# Covering a greasy surface among charges on a DUF3853 protein

The target, a DUF3853 family protein from Weeksellaceae, posed a familiar chemical problem. A helix and nearby strands offered hydrophobic side chains, but lysines and glutamates lay among them. A binder had to cover the nonpolar surface without leaving those charges buried and unpaired.

Target sequence: MKHIDSKTLLLNLTVEEFLEVSKKIIADENYAYGLKGLAKFLGCSRSKASEMKSSGMLDEAIIQSGNIIIIDKKKALELLRKK

Starting minibinder, 94 residues: SLFNFDEKNLTAEKLIKFTRERLKELLKNIKKLSKKEKEEIVEDLVKRFEKYLKKKKVKEAAAVIKDFPKKYGDDDLEDKAEFFADVLEHVLNQ

Co-folded model of the target and the binder:
């Protein structure tokens, strides 16, 4: 299964490429969506999730294009273990 | 905008087809619904989505997708539909 690198931003994708990526993300249980999804994954408030995201500690697990935030759960867990 | 609703509907038609297929996929694992019920729900959603697109009401079109899962009480479905609605809104605003 192709894995979307969190450092590979969605900045230069055509609309069709963006739709195709979104299809794969929807199909895969490993992804969480938005600050709401991050908060659910971490078991905390949205405010705390936003703080953790802003700290940069999860950067390698986050794929963001504007207001669309996608979290790679497996990678996020790995980053949290290394603390 | 990457989508031009004044052209011979080629881009809009592709988006509607894409949306139909994603809605089928979202409902695929809802076991309490029959195949016929799922097909009816998908076509109703697509019809309402298309109606708002023709009126250039982007947020309302996205809301059709975002809100439909609430009556099924499936948290995973709600999250995926919200993401998909956000994707559609993003695309439509380009």
């Amino acid at each position: 299964m192709k894995h979307i690198d969190s450092k590979t931003l969605l900045l230069n994708l055509t609309v069709e490429e963006f739709l195709e990526v979104s299809k794969k993300i929807i199909a895969d249980e490993n992804y969480a969506y938005g600050l709401k999804g991050l908060a659910k994954f971490l078991g905390c408030s949205r405010s705390k999730a936003s703080e953790m995201k802003s700290s940069g500690m999860l950067d390698e697990a986050i794929i963001q294009s504007g207001n669309i935030i996608i979290i790679d759960k497996k990678k996020a867990l790995e980053l949290l273990r290394k603390k | 905008s990457l989508f031009n609703f004044d052209e011979k509907n080629l881009t809009a038609e592709k988006l509607i087809k894409f949306t139909r297929e994603r809605l089928k996929e979202l409902l695929k694992n809802i076991k309490k619904l029959s195949k016929k019920e799922k097909e009816e729900i998908v076509e109703d959603l697509v019809k309402r989505f298309e109606k708002y697109l023709k009126k250039k009401k982007v947020k309302e079109a996205a809301a059709v997708i975002k809100d439909f899962p609430k009556k099924y009480g499936d948290d995973d479905l709600e999250d995926k539909a919200e993401f998909f609605a956000d994707v559609l809104e993003h695309v439509l605003n380009q």

All structures and outcomes here were computed, and none was tested by experiment. Each variant was made from the template, meaning the best design so far, and edited positions always belong to the binder.

## Helix 5 and the hydrophobic face

The first variant combined K to D at position 14 with H to E at position 90, and was predicted to bind about as tightly as the template, which was kept. In helix 5, E90 lay against target F18 and I68 as the histidine had. In helix 2, D14 gave up only a glancing contact with target E16.

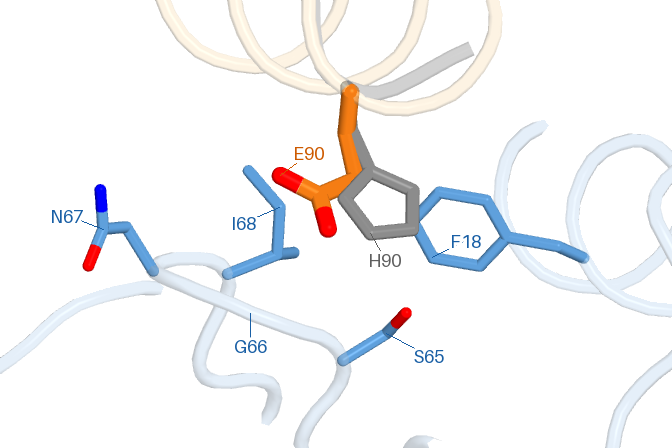
H to E at position 90, with the old side chain gray, the new one orange, and target residues including F18, S65 and I68 blue. Each close-up shows one of several predicted models, with close polar atoms joined by dashes; a bond that most other predictions lack is treated as absent in the text.

K to I at position 80 with F to Y at position 83 underperformed the template badly in the prediction. Binder K80 had paired with target E29, while F83 had nestled among target S22, I25, I26, Y33, I68 and I70. The variant could not be placed reliably. Losing the salt bridge or burying a hydroxyl could each have been costly.

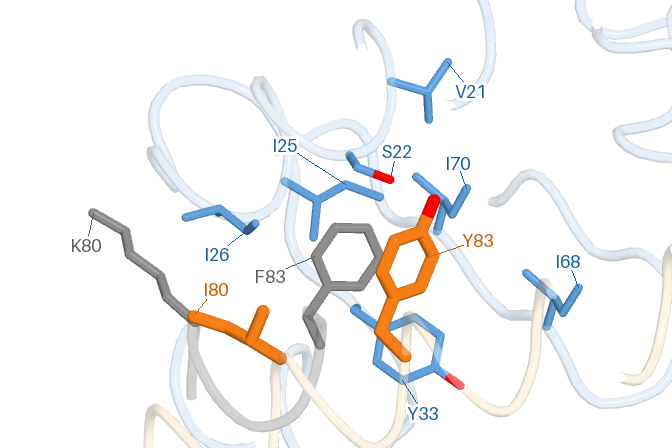
F to Y at position 83 and K to I at position 80, near target I25, I26 and Y33.

For N to E at position 29 with F to R at position 83, the computed verdict was a large loss. No dependable complex emerged. Binder N29 had made no lasting contact, so suspicion fell on the arginine, whose charge would suit the greasy site around position 83 poorly.

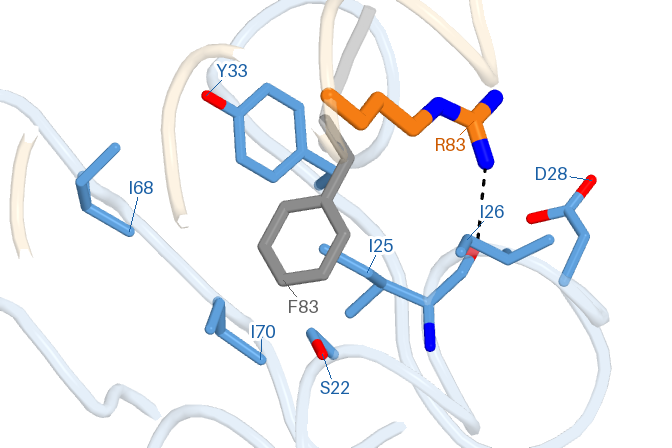
F to R at position 83, among target I25, Y33, I68 and I70.

Under E to K at position 39, K to E at position 47, H to E at position 90 and V to F at position 91, predicted affinity moved downward. The binder's placement became uncertain. Positions 39 and 47 had lacked steady contacts, and E90 had been tolerated earlier. Binder V91 had fitted against target V15, F18 and L19, so crowding by the larger ring was plausible, though unproven.

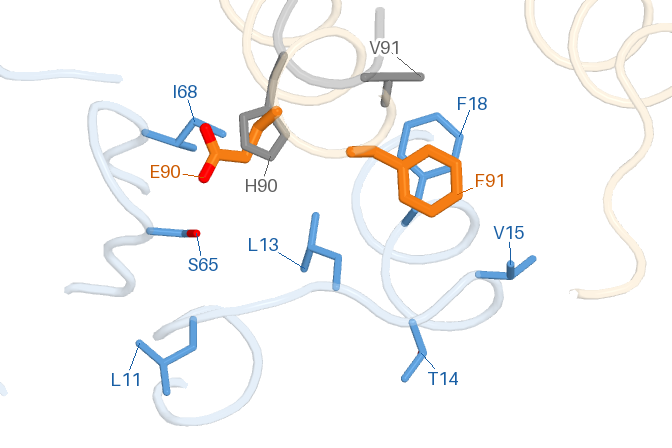
V to F at position 91 and H to E at position 90, beside target V15, F18 and I68.

## Helices 2 and 5 along the target helix

With R to K at position 22 alone, modelled affinity fell. Binder R22 had leaned on target K23 despite their like charges, and the lysine variant had no trustworthy binding geometry. Since the charge was unchanged, the contacts did not explain the loss.

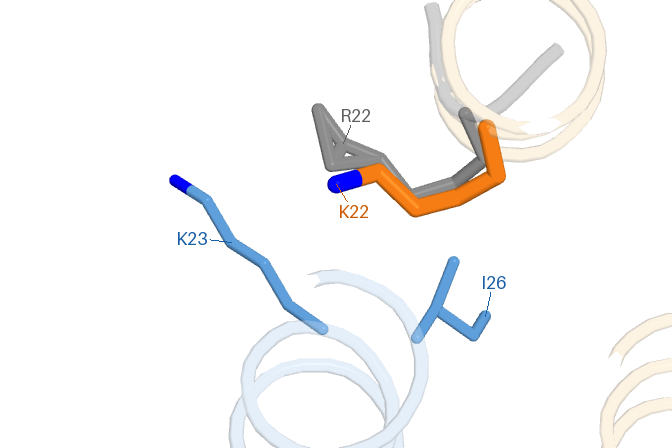
R to K at position 22, with target K23 and I26.

The predicted change in binding for I to D at position 30, V to N at position 87, H to E at position 90 and V to L at position 91 was a large decrease. No clear arrangement was found. Binder V87 had covered target F18 and S22, where a polar amide might fit badly. Binder I30 had no steady target contact, but a charge there might have disturbed the fold.

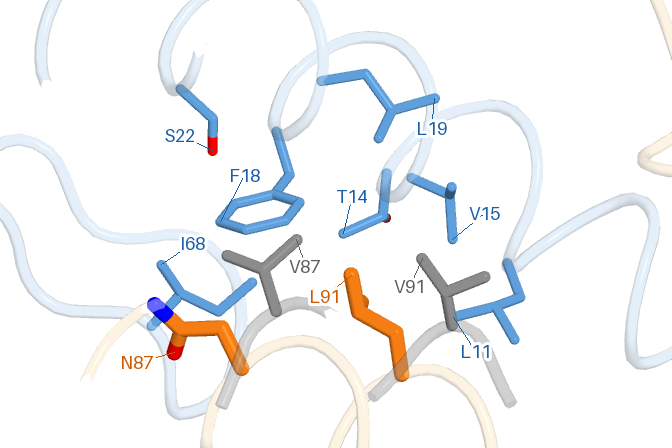
V to L at position 91 and V to N at position 87, near target V15, F18 and S22.

S to Q at position 1 with F to L at position 83 probably left the binder holding less tightly, according to the prediction. Position 1 made no stable contact in either form. Binder L83 still reached target I25, Y33 and I70 but lost S22, I26 and I68, suggesting that leucine underfilled the site.

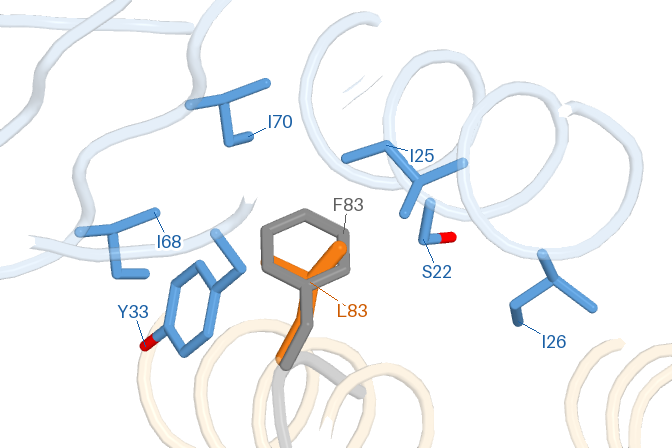
F to L at position 83, among target S22, I25, I26, Y33, I68 and I70.

L to I at position 15 with H to W at position 90 roughly matched the template in predicted binding, so the starting design stayed. Binder W90 kept target F18 and I68 and added a hydrogen bond to S65. Possibly offsetting this, binder position 15 no longer grazed target L19, binder F84 left target I26, and binder V91 left target F18.

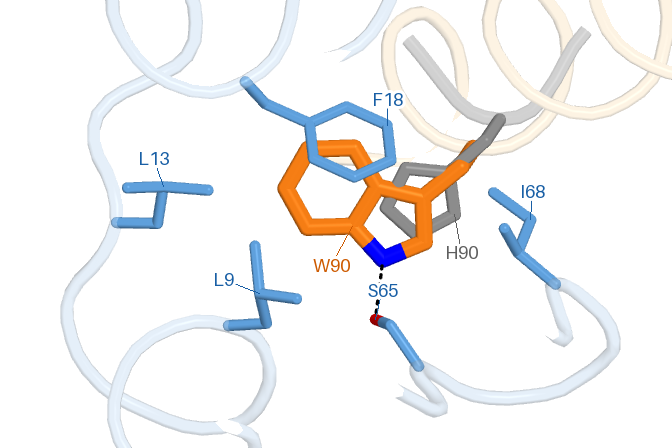
H to W at position 90, beside target F18, S65 and I68.

For F to Y at position 18 with H to F at position 90, the computed verdict was a gain, and both edits entered the template. Binder Y18 stayed against target L19 and hydrogen-bonded to its backbone, while giving up target K23. Binder F90 added packing against target S65 to that on F18 and I68. Either edit could have supplied the benefit.

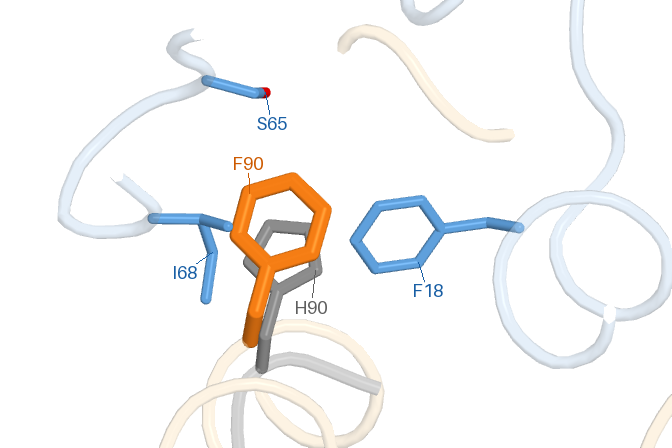
H to F at position 90, against target F18, S65 and I68.

Under R to L at position 22, E to G at position 82, F to L at position 83 and D to F at position 86, expected affinity moved sharply downward. No credible complex was obtained. Binder E82 and D86 had only brushed target K36 and I68, respectively. Removing the F83 ring was again a suspect, and glycine may also have loosened helix 5.

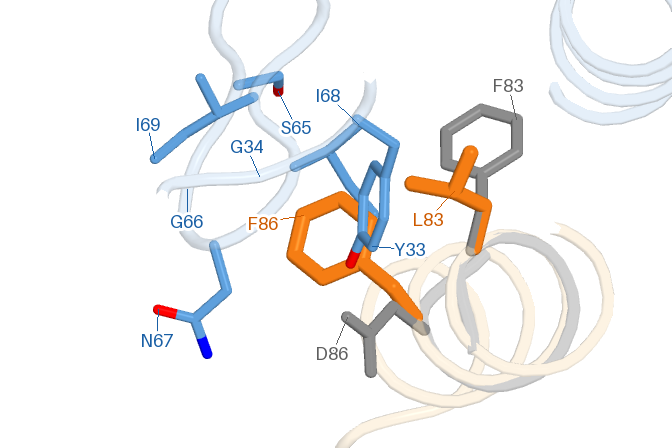
F to L at position 83 and D to F at position 86, overlaid on the earlier design's pose near target Y33, S65 and I68.

## Around target I26 and K23

With F to L at position 84, predicted affinity rose, and the edit was carried forward. The phenylalanine had scarcely reached target I26, whereas leucine settled against it. This edit stood alone and so earned the credit, probably because its shape fitted the space better.

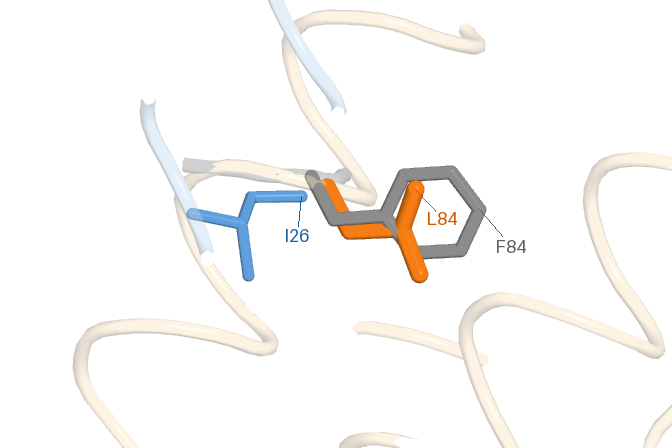
F to L at position 84, next to target I26.

The modelled change in binding for K to R at position 80 with L to I at position 84 was a decrease. Both positions still touched target I26. Elsewhere, binder Y18 traded its hydrogen bond to the target L19 backbone for one to S22, and helix 2 gained some packing. These contacts offered no clear explanation.

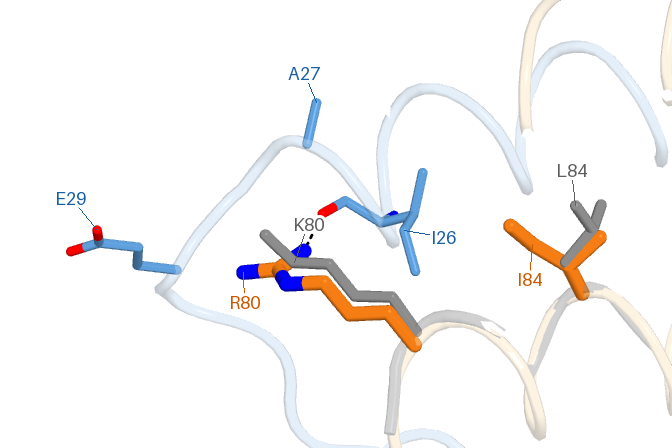
K to R at position 80 and L to I at position 84, near target I26, A27 and E29.

R to M at position 22 with F to I at position 90 was predicted to leave the binder holding more tightly, and became the template. Binder M22 spread over target S22, K23 and I26, plausibly helping by replacing charge repulsion with nonpolar contact. Binder I90 kept target F18 and I68 but lost S65, while binder Y18 moved its hydrogen bond to target E20. Neither edit was tested alone.

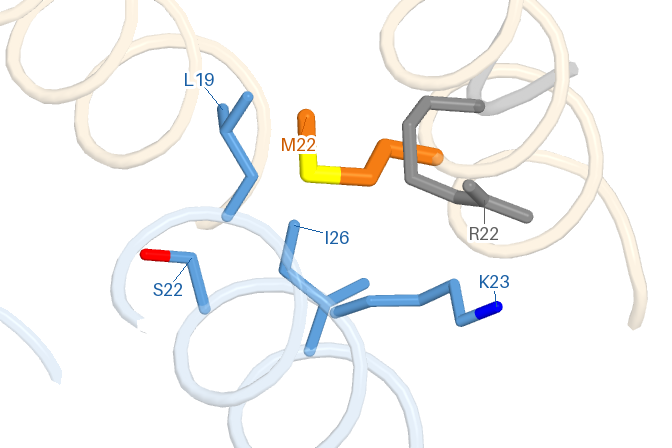
R to M at position 22, with target L19, S22, K23 and I26.

Together, L to H at position 2, N to L at position 4, M to W at position 22 and I to F at position 90 outperformed the template in the prediction, and all were kept. Positions 2 and 4 shed marginal contacts. Binder W22 lay across target L19, S22 and K23 and hydrogen-bonded to the L19 backbone, as an indole NH can. Binder F90 regained target S65, and binder K80 bonded to the backbone of target I26. The credit could not be divided.

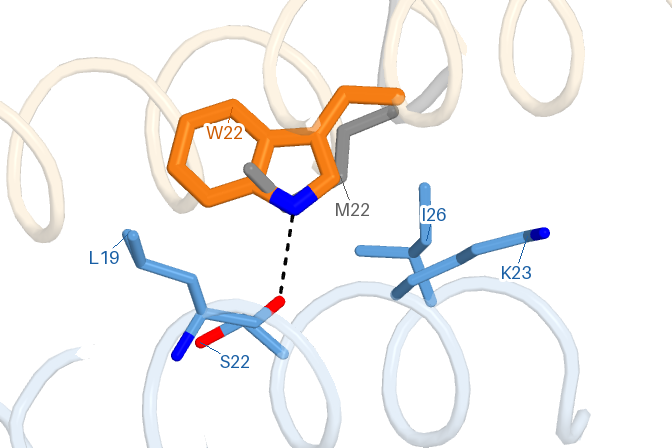
M to W at position 22, with target L19, S22, K23 and I26.

## The charged rim

For K to R at position 14, the computed verdict was neutral, and the template kept its lysine. Both side chains formed a salt bridge with target E16, so either cation apparently served.

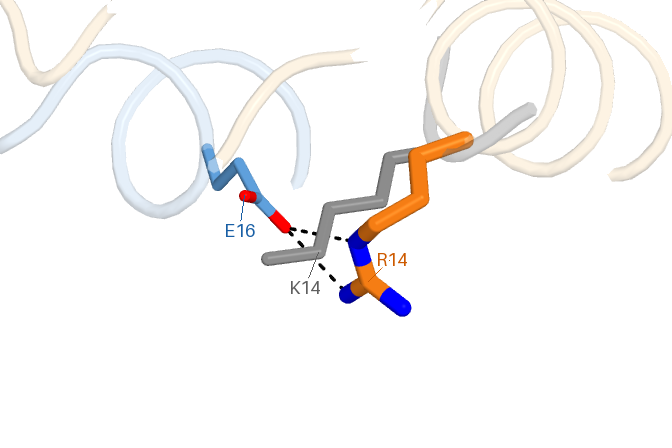
K to R at position 14, beside target E16.

Under F to V at position 3, E to N at position 21, W to L at position 22 and K to G at position 80, predicted affinity moved far downward. Binder position 3 shifted from target V15 to F18, and position 21 let go of target K23. Binder L22 lost both the packing and the hydrogen bond at target L19, while G80 lost target I26 and Y33. New helix 5 contacts with target Y33 and K40 apparently could not compensate.

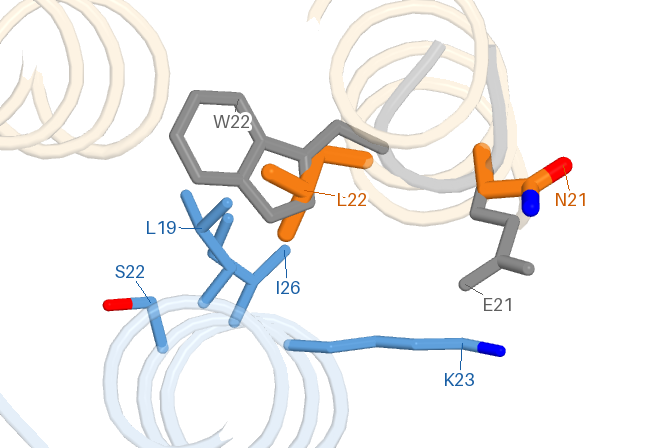
W to L at position 22 and E to N at position 21, near target L19, S22 and K23.

## The whole interface

The best design was the template that acquired H2, L4, W22 and F90 while retaining Y18 and L84. It was predicted to bind far better than the start, with a confidently modelled interface.

Final sequence: SHFLFDEKNLTAEKLIKYTREWLKELLKNIKKLSKKEKEEIVEDLVKRFEKYLKKKKVKEAAAVIKDFPKKYGDDDLEDKAEFLADVLEFVLNQ

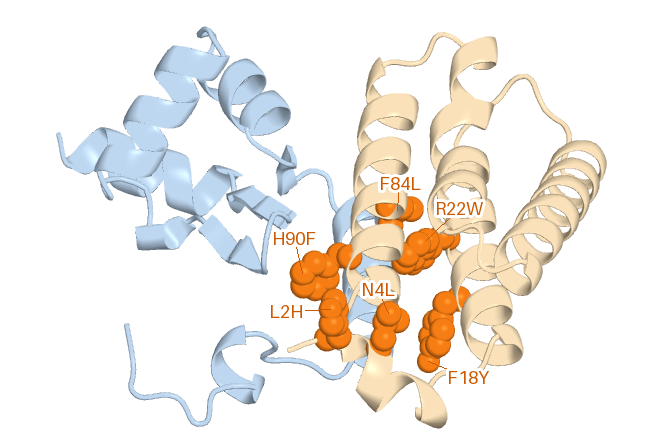
The final complex, with the target pale blue, the binder pale orange, and side chains that differ from the start as orange spheres.

The predictions favored a hydrophobic face on binder helix 5: phenylalanine at 83 between the target's helix and strands, leucine at 84 against target I26, and valines at 87 and 91. Position 90 was more permissive, with phenylalanine or isoleucine in the improved designs. On helix 2, they favored designs with tyrosine at 18 and methionine or tryptophan at 22, uncharged side chains able to cover the target helix, although these always arrived with other edits.

At the rim, the favored design paired binder K14 with target E16 and binder D79 with target K36 and K40, and kept binder K80 against target I26. The clearest things to avoid were lysine at 22 and replacement of F83, which accompanied a predicted loss every time. More tentatively, the predictions argued against replacing K80, making position 87 polar or enlarging position 91.